# Minibinder edits against Spirochaeta thermophila carbonic anhydrase

The site on carbonic anhydrase from Spirochaeta thermophila posed a problem of mixed chemistry. Helical glutamates and a loop arginine lay alongside nonpolar side chains, so a binder had to accommodate both kinds of charge while covering greasy surface.

Target sequence: MSQWICLLTCMDGRIQRPVLEFLLQRHPGAFVDTITEPGMDGLLATHRLEEIPGLLRKLEISLETHGARTIYVAGHTDCAGNPVDEAAHLAHFRRGIHLLTEHFPGIPVSGLWVGPTWEVASVEA

Starting minibinder, 84 residues: NLEELIEEVMDLLDELRELIEAFPDHPKHPDIAEARKFYFRAMMEAAREGDEEALRELIEILRRYIRELRRELRRWRRERRRHQ

Here is the predicted structure of the unmutated complex.
């Protein structure tokens, strides 16, 4: 049975391929629902889910219709939509993961960081 | 525990999705898909409340629904073979 993965990520074109390749290596054959906002990690850290336009509808499709059982949140260095340093990005991941976990109990939520080397690393929750 | 009950409901919802996908031309396909969304939302509401009893009840409802649906789909498949 094919696995669905929900990805909340930045729209920045530089990270699309690295993040997708990282996910497909860990989840061979998975379908990745890619949901973007500029600085998604920052938005999740500073807003309620209802305040991010269209997000809940997209999450509904991914989690309810497709049956995705895991959520990834991706952020990256040199982000126009969230222009903060790495330490602040990591704090934003923690807040966004908490928000999503409260809203969707039982669905694992993980962070992905794309640093200055443009390689993808897992973020500790 | 709560997490184990949520996982069981999710497994049953996956089983229901597989049945929906196996019979795409069944006349009740839209109704079954809508029911699955309802059960997903019921699960999330119970999970947010920490209501293990509601989750156990939902598991029994889903098991009964899937059993009845499998019986209906087998009957529907036999009728189609008979008419070729």

All structures and binding effects here were computational estimates, and none was checked by experiment.

Initially, the binder's first helix ran past target R69 and G106, while its second faced target E60, L63, E64 and the H103–I107 stretch. Each mutant was built on and compared with the baseline, the best design up to that point. All edits refer to binder residues.

## 1. M10->K + E21->V

M10->K + E21->V was predicted to diminish binding sharply, and no reliable pose emerged. In the first helix, M10 had rested against target R69, while E21 had no stable contact. Lysine may have been repelled by the arginine, although the valine's effect could not be separated.

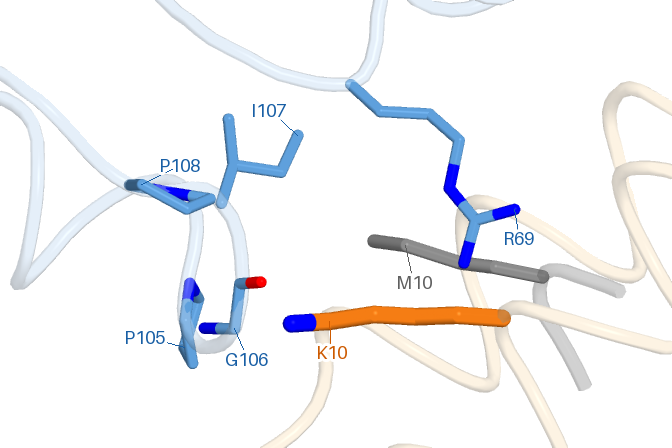
M10->K overlaid on the baseline pose near target R69 and P105–P108, with the old side chain gray, the new one orange and target residues blue. Throughout, dashed lines are the polar contacts of just the one model drawn; the text goes by what most predictions agree on, which may be fewer bonds.

## 2. D11->E + M44->K

With D11->E + M44->K, predicted affinity decreased steeply and the placement became uncertain. D11 had formed a salt bridge with target R69, and second-helix M44 had lain against target F104 and I107. Glutamate preserved the negative charge, so putting a charged lysine on that nonpolar patch seemed the likelier problem.

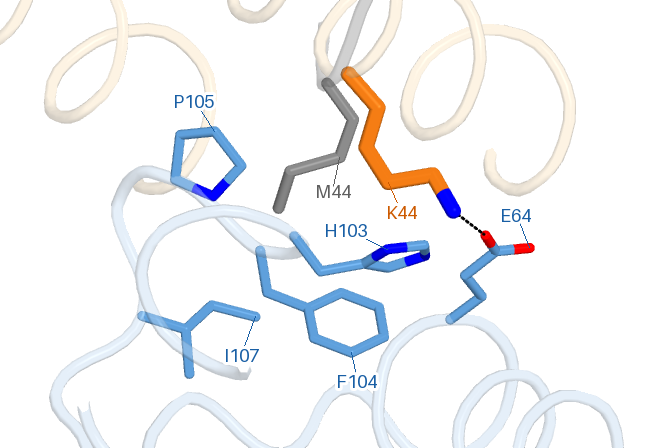
M44->K with target E64, H103, F104, P105 and I107.

## 3. E7->R + R48->V

The E7->R + R48->V mutant badly underperformed in silico, with no convincing docked arrangement. Second-helix R48 had hydrogen-bonded to the backbone of target H103 and leaned on P105, and valine could not supply that bond. E7 had only grazed target R69, but reversing its charge might have added repulsion.

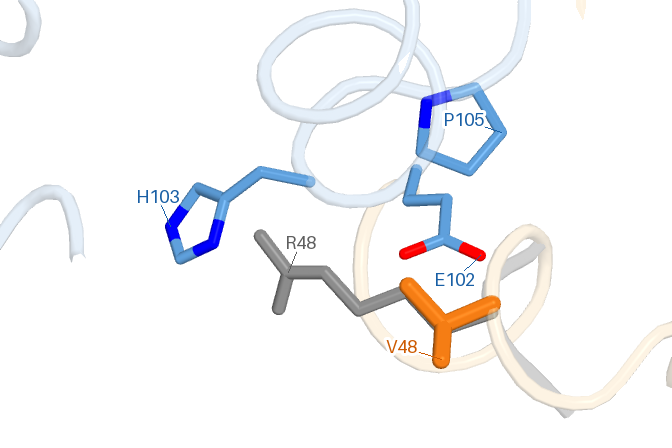
R48->V superimposed on the baseline pose beside target E102, H103 and P105.

## 4. I6->P + R41->V

The modelled interaction got much weaker with I6->P + R41->V, leaving no dependable pose. I6 had touched target P105 and G106, and second-helix R41 had formed salt bridges with target E60 and E64. Valine removed the charge facing those acids, and proline could have distorted the first helix.

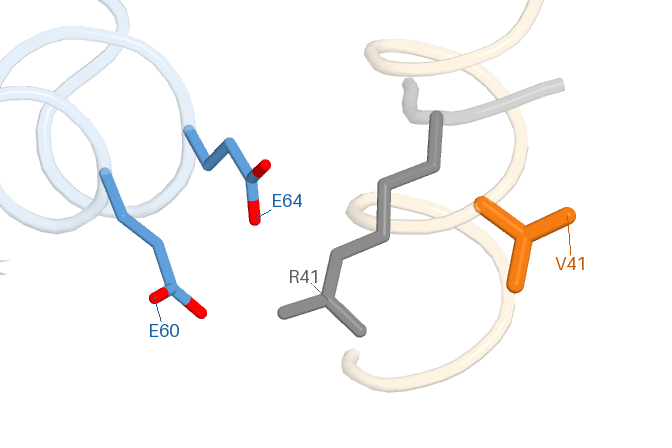
R41->V placed on the baseline pose opposite target E60 and E64.

## 5. D14->G + M44->V

D14->G + M44->V brought a large decrease in predicted affinity, and the complex could not be modelled with confidence. Glycine removed the carboxylate that had paired with target R69 and is also a poor helix former. Valine remained nonpolar but may have been too short to reach target F104 and I107.

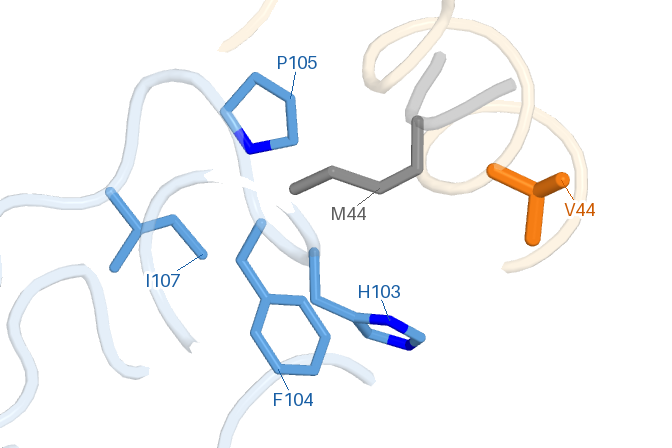
M44->V overlaid on the baseline pose near target H103, F104, P105 and I107.

## 6. R17->H + F40->L

R17->H + F40->L was predicted to boost binding and became the baseline. In the first helix, R17 had only brushed target W4, T65 and H66, whereas histidine hydrogen-bonded to the H66 backbone and settled against H66 and G67. In the second, L40 kept the contact with target E64 but lost L63.

Binder E7 replaced D11 as a salt-bridge partner of target R69, D14 added packing on R69, M44 reached P105, and I6 left G106. The compact histidine's fit against backbone plausibly helped, though neither edit was tested alone.

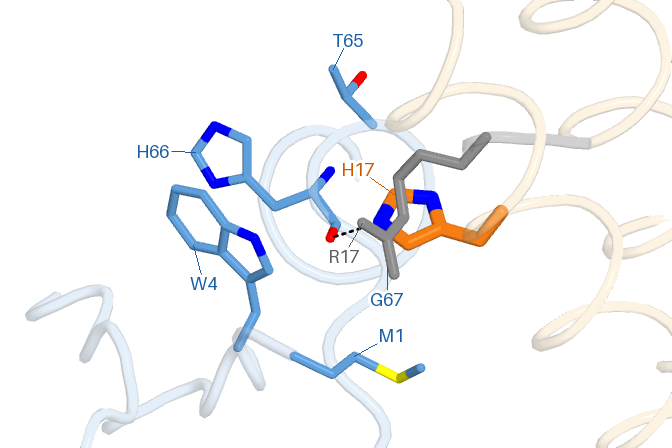
R17->H with target M1, W4, T65, H66 and G67.

## 7. D14->S + M44->Q

Predicted affinity fell heavily for D14->S + M44->Q, which had no trustworthy pose. Serine gave up the salt bridge to target R69. Glutamine roughly matched methionine in length, but its polar amide probably suited target F104, P105 and I107 poorly.

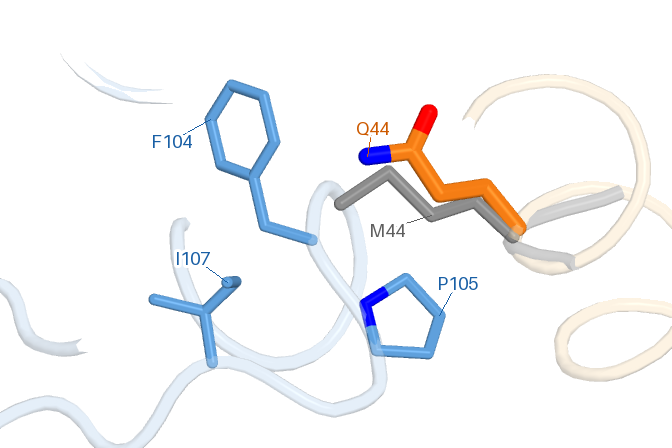
M44->Q superimposed on the baseline pose against target F104, P105 and I107.

## 8. E7->Q + L40->F

E7->Q + L40->F left predicted affinity essentially unchanged, so the baseline stayed. Q7 lost the salt bridge to target R69, while F40 regained L63 alongside E64. Binder M10, R36 and K37 picked up contacts with target I107 or E64, but H17 lost its backbone hydrogen bond, and D14 and R41 lost some packing. These shifts may have cancelled out.

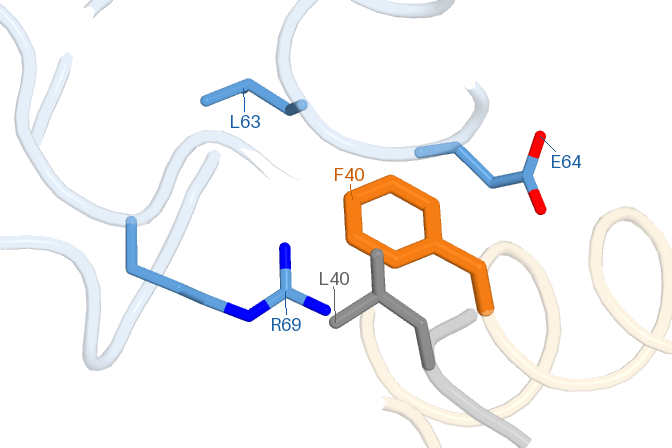
L40->F with target L63, E64 and R69.

## 9. D14->S + K28->D

D14->S + K28->D underperformed by a wide margin in silico and yielded no reliable pose. K28 sat in a binder loop without lasting target contact, which made the loss of D14's salt bridge and packing on target R69 the more direct explanation. An indirect effect of the loop's charge reversal remained possible.

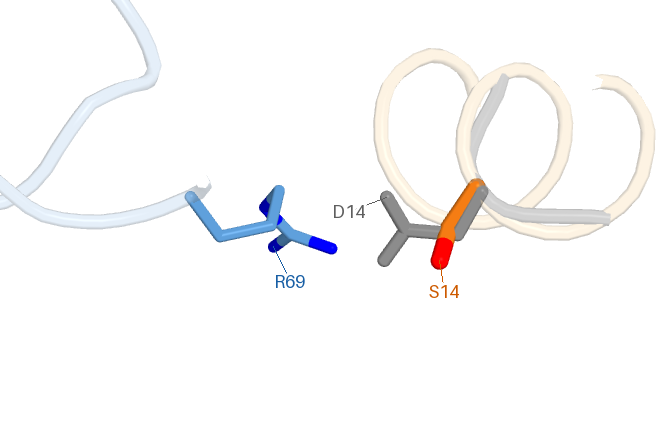
D14->S placed on the baseline pose next to target R69.

## 10. E7->Q + M44->V

For E7->Q + M44->V, the modelled interaction got far weaker and the binding mode was unresolved. Because Q7 had been tolerated in mutant 8, suspicion fell on valine. Its short, branched side chain probably could not cover target F104, P105 and I107 as methionine had.

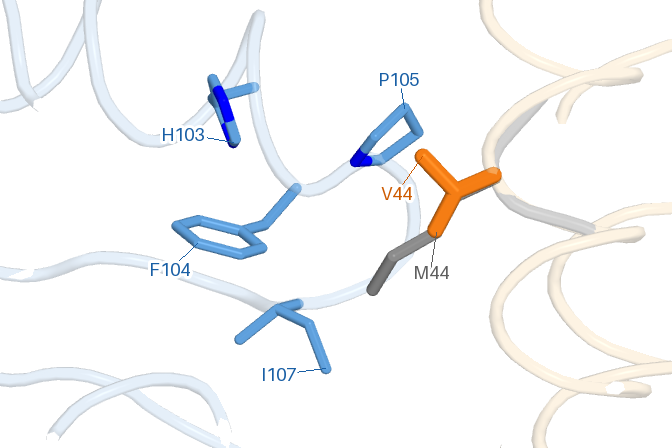
M44->V overlaid on the baseline pose beside target H103, F104, P105 and I107.

## 11. E7->P + D14->N

Predicted affinity increased with E7->P + D14->N, and both edits were carried forward. P7 made no persistent target contact, while N14 still lay against target R69 without a salt bridge. Binder E18, a helical turn farther along, now paired with R69, and M10 lost contact with it.

Asparagine may have preserved aspartate's shape while E18 supplied the charge. The contacts did not explain why proline, usually disruptive in a helix, was tolerated.

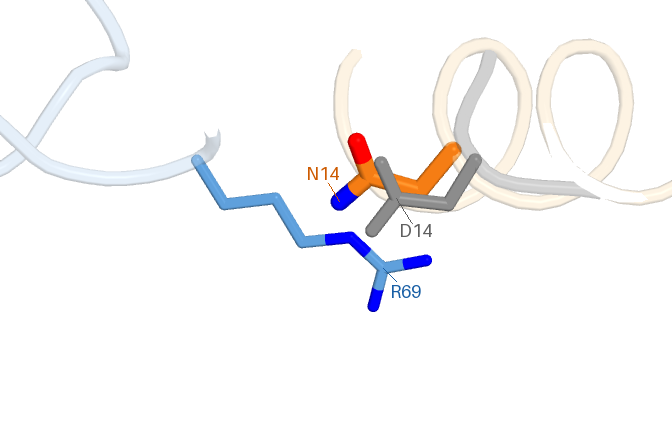
D14->N beside target R69.

## 12. N14->S + P30->G

N14->S + P30->G was predicted to diminish binding. Serine hydrogen-bonded to target R69 in place of asparagine's packing, and the R69 salt bridge moved from binder E18 to D11. M10 lost target G106, and R41 stopped packing on E64. The new hydrogen bond apparently did not offset these losses. Second-helix position 30 had no regular target contact before or after, though glycine may have loosened the fold.

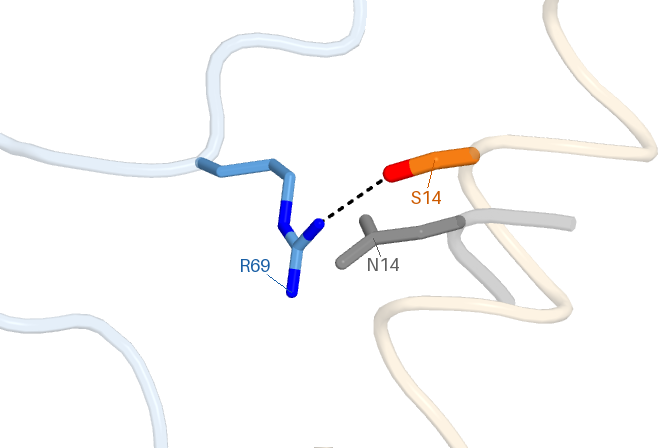
N14->S beside target R69.

## 13. R41->V + M43->V

The modelled interaction weakened greatly with R41->V + M43->V, and no credible pose remained. R41 had both lain against target E64 and paired with its charge, whereas neighboring M43 had only skimmed P105. As in mutant 4, losing the long cation opposite the acidic helix was a plausible cause.

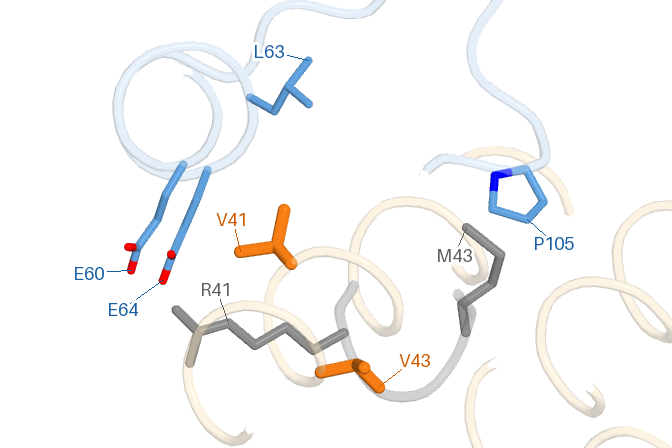
R41->V + M43->V with target E60, L63, E64 and P105.

## 14. M10->R + M44->Q

M10->R + M44->Q was predicted to diminish binding severely, with no well-defined placement. M10 had been touching target G106, and M44 had covered F104, P105 and I107. Both nonpolar side chains became charged or polar, which probably made them costlier to bury.

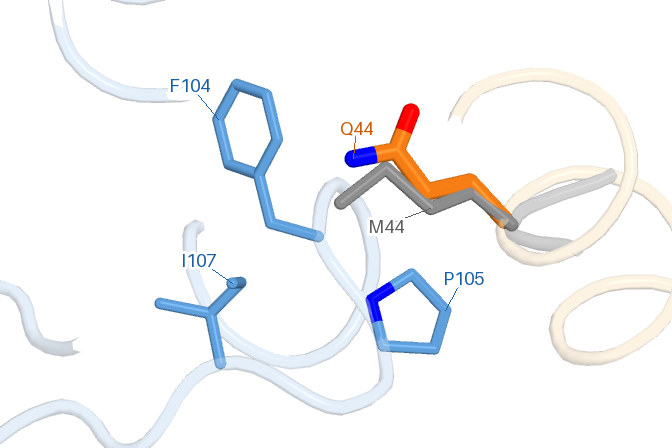
M44->Q superimposed on the baseline pose near target F104, P105 and I107.

## 15. L40->F + M43->V

The L40->F + M43->V mutant outperformed the baseline in silico and replaced it. Leucine had touched only target E64, but phenylalanine spanned L63, E64, F104 and I107. V43 had no steady contact. Binder M44 gave up P105 and I107, I6 gained P105, and R36 and R48 added hydrogen bonds to the L63 backbone and H103, respectively.

The ring appeared to link the target's helix and loop. It had not reached that loop in mutant 8, so any benefit probably depended on the surrounding residues.

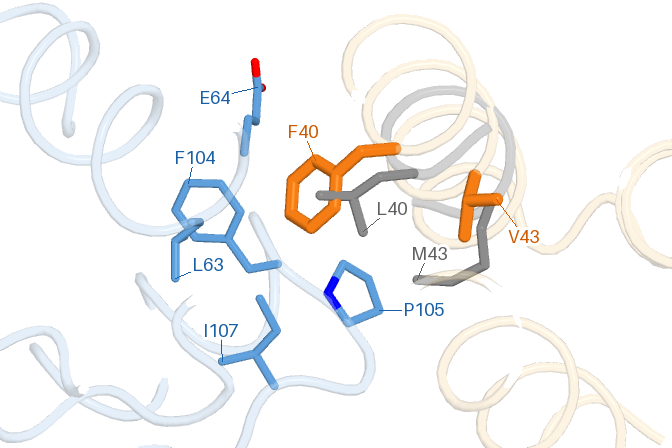
L40->F + M43->V with target L63, E64, F104, P105 and I107.

## 16. H17->K + A47->I

With H17->K + A47->I, predicted affinity decreased markedly. Lysine kept target G67 but abandoned H66, hydrogen-bonding to the S2 backbone instead. In the second helix, I47 touched target P105 as alanine had. Binder D11, E18 and E21 gained contacts with target R69, M1 and S2, while the new I6, R36 and R48 contacts of mutant 15 disappeared. Losing histidine's fit or adding bulk against P105 could have shifted the binder.

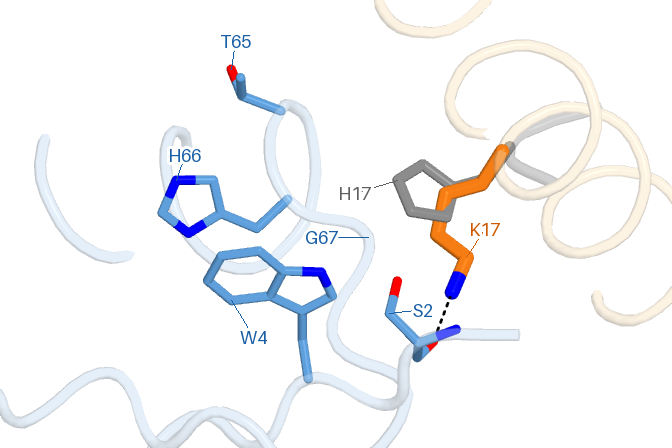
H17->K with target S2, W4, T65, H66 and G67.

## 17. K37->Q + F40->Q

K37->Q + F40->Q fell far short of the baseline in silico and lacked a believable pose. Second-helix K37 had lain along target E64 and T65, and F40 had covered L63, E64, F104 and I107. The glutamines removed a positive charge near an acid and a ring from a largely nonpolar surface, and either loss could have mattered.

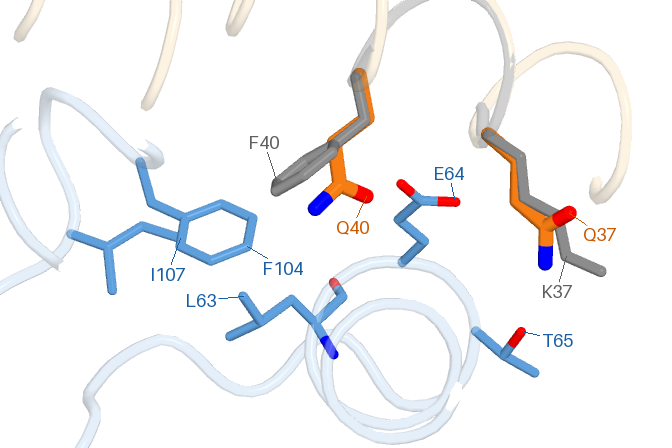
K37->Q + F40->Q placed on the baseline pose near target L63, E64, T65, F104 and I107.

## 18. E21->Q + R48->N

The modelled interaction got considerably weaker with E21->Q + R48->N. E21 had hydrogen-bonded to target W4, which glutamine scarcely reached. N48 kept P105 but lost arginine's packing and hydrogen bonds at H103, presumably because it was too short. A regained salt bridge between binder R41 and target E60 did not compensate.

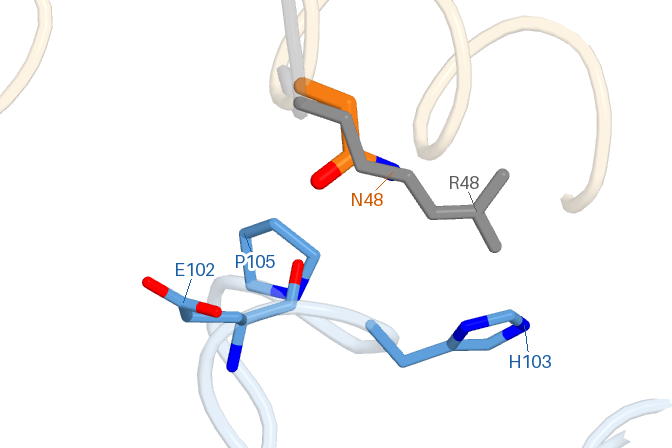
R48->N with target E102, H103 and P105.

## 19. E21->R + R48->L

A large drop in predicted affinity followed E21->R + R48->L, and the pose became unreliable. Arginine could not accept a hydrogen bond from target W4 as glutamate could, and leucine's side chain could not donate one to H103. Both ends of the interface probably suffered.

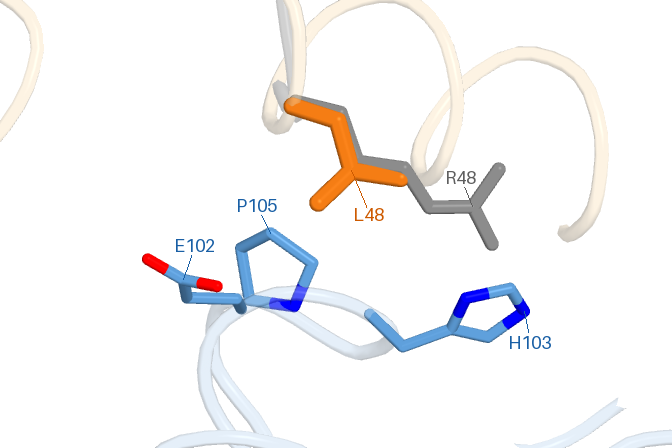
R48->L overlaid on the baseline pose beside target E102, H103 and P105.

## The resulting design

Mutant 15 was the best overall, with a confidently modelled interface and predicted binding far stronger than at the start. Its net edits were E7->P + D14->N + R17->H + M43->V, since position 40 had returned to phenylalanine.

Final sequence: NLEELIPEVMDLLNELHELIEAFPDHPKHPDIAEARKFYFRAVMEAAREGDEEALRELIEILRRYIRELRRELRRWRRERRRHQ

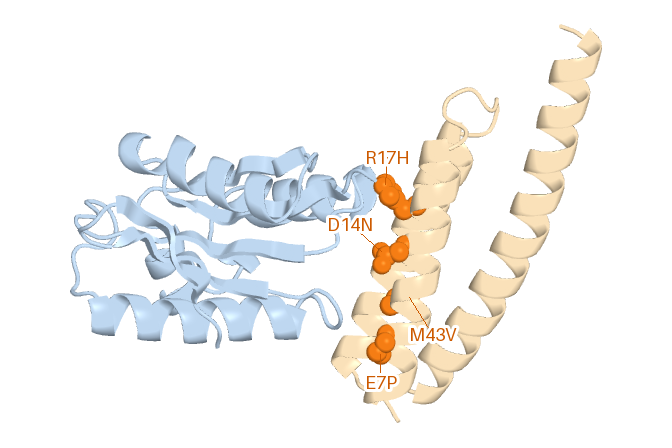
The final complex, with the target pale blue, the binder pale orange and side chains that differ from the start as orange spheres.

## What this target wanted from a binder

The predictions favored a nonpolar center on the binder's second helix, with F40 spanning target L63, F104 and I107, M44 on F104, and a small A47 against P105. Leucine was workable at 40, but every mutant with lysine, glutamine or valine at 44 fared much worse. Long cations flanked this center, with R41 pairing with target E64, R48 hydrogen-bonding to H103, and R36 and K37 meeting L63–T65.

On the first helix, the models favored nonpolar I6 and M10 against target P105 and G106, and a compact hydrogen-bonding H17 at the H66 backbone. Target R69 was best served by N14 packing with acidic E18 nearby, and target W4 by an acceptor such as E21.

The predictions argued against positive charge at binder position 10, glycine or serine at 14, lysine at 17, glutamine at 40, and shorter, uncharged replacements at 41 or 48. Because every mutant carried paired edits, these preferences were inferences, best supported where the pattern recurred, as at 44 and 48.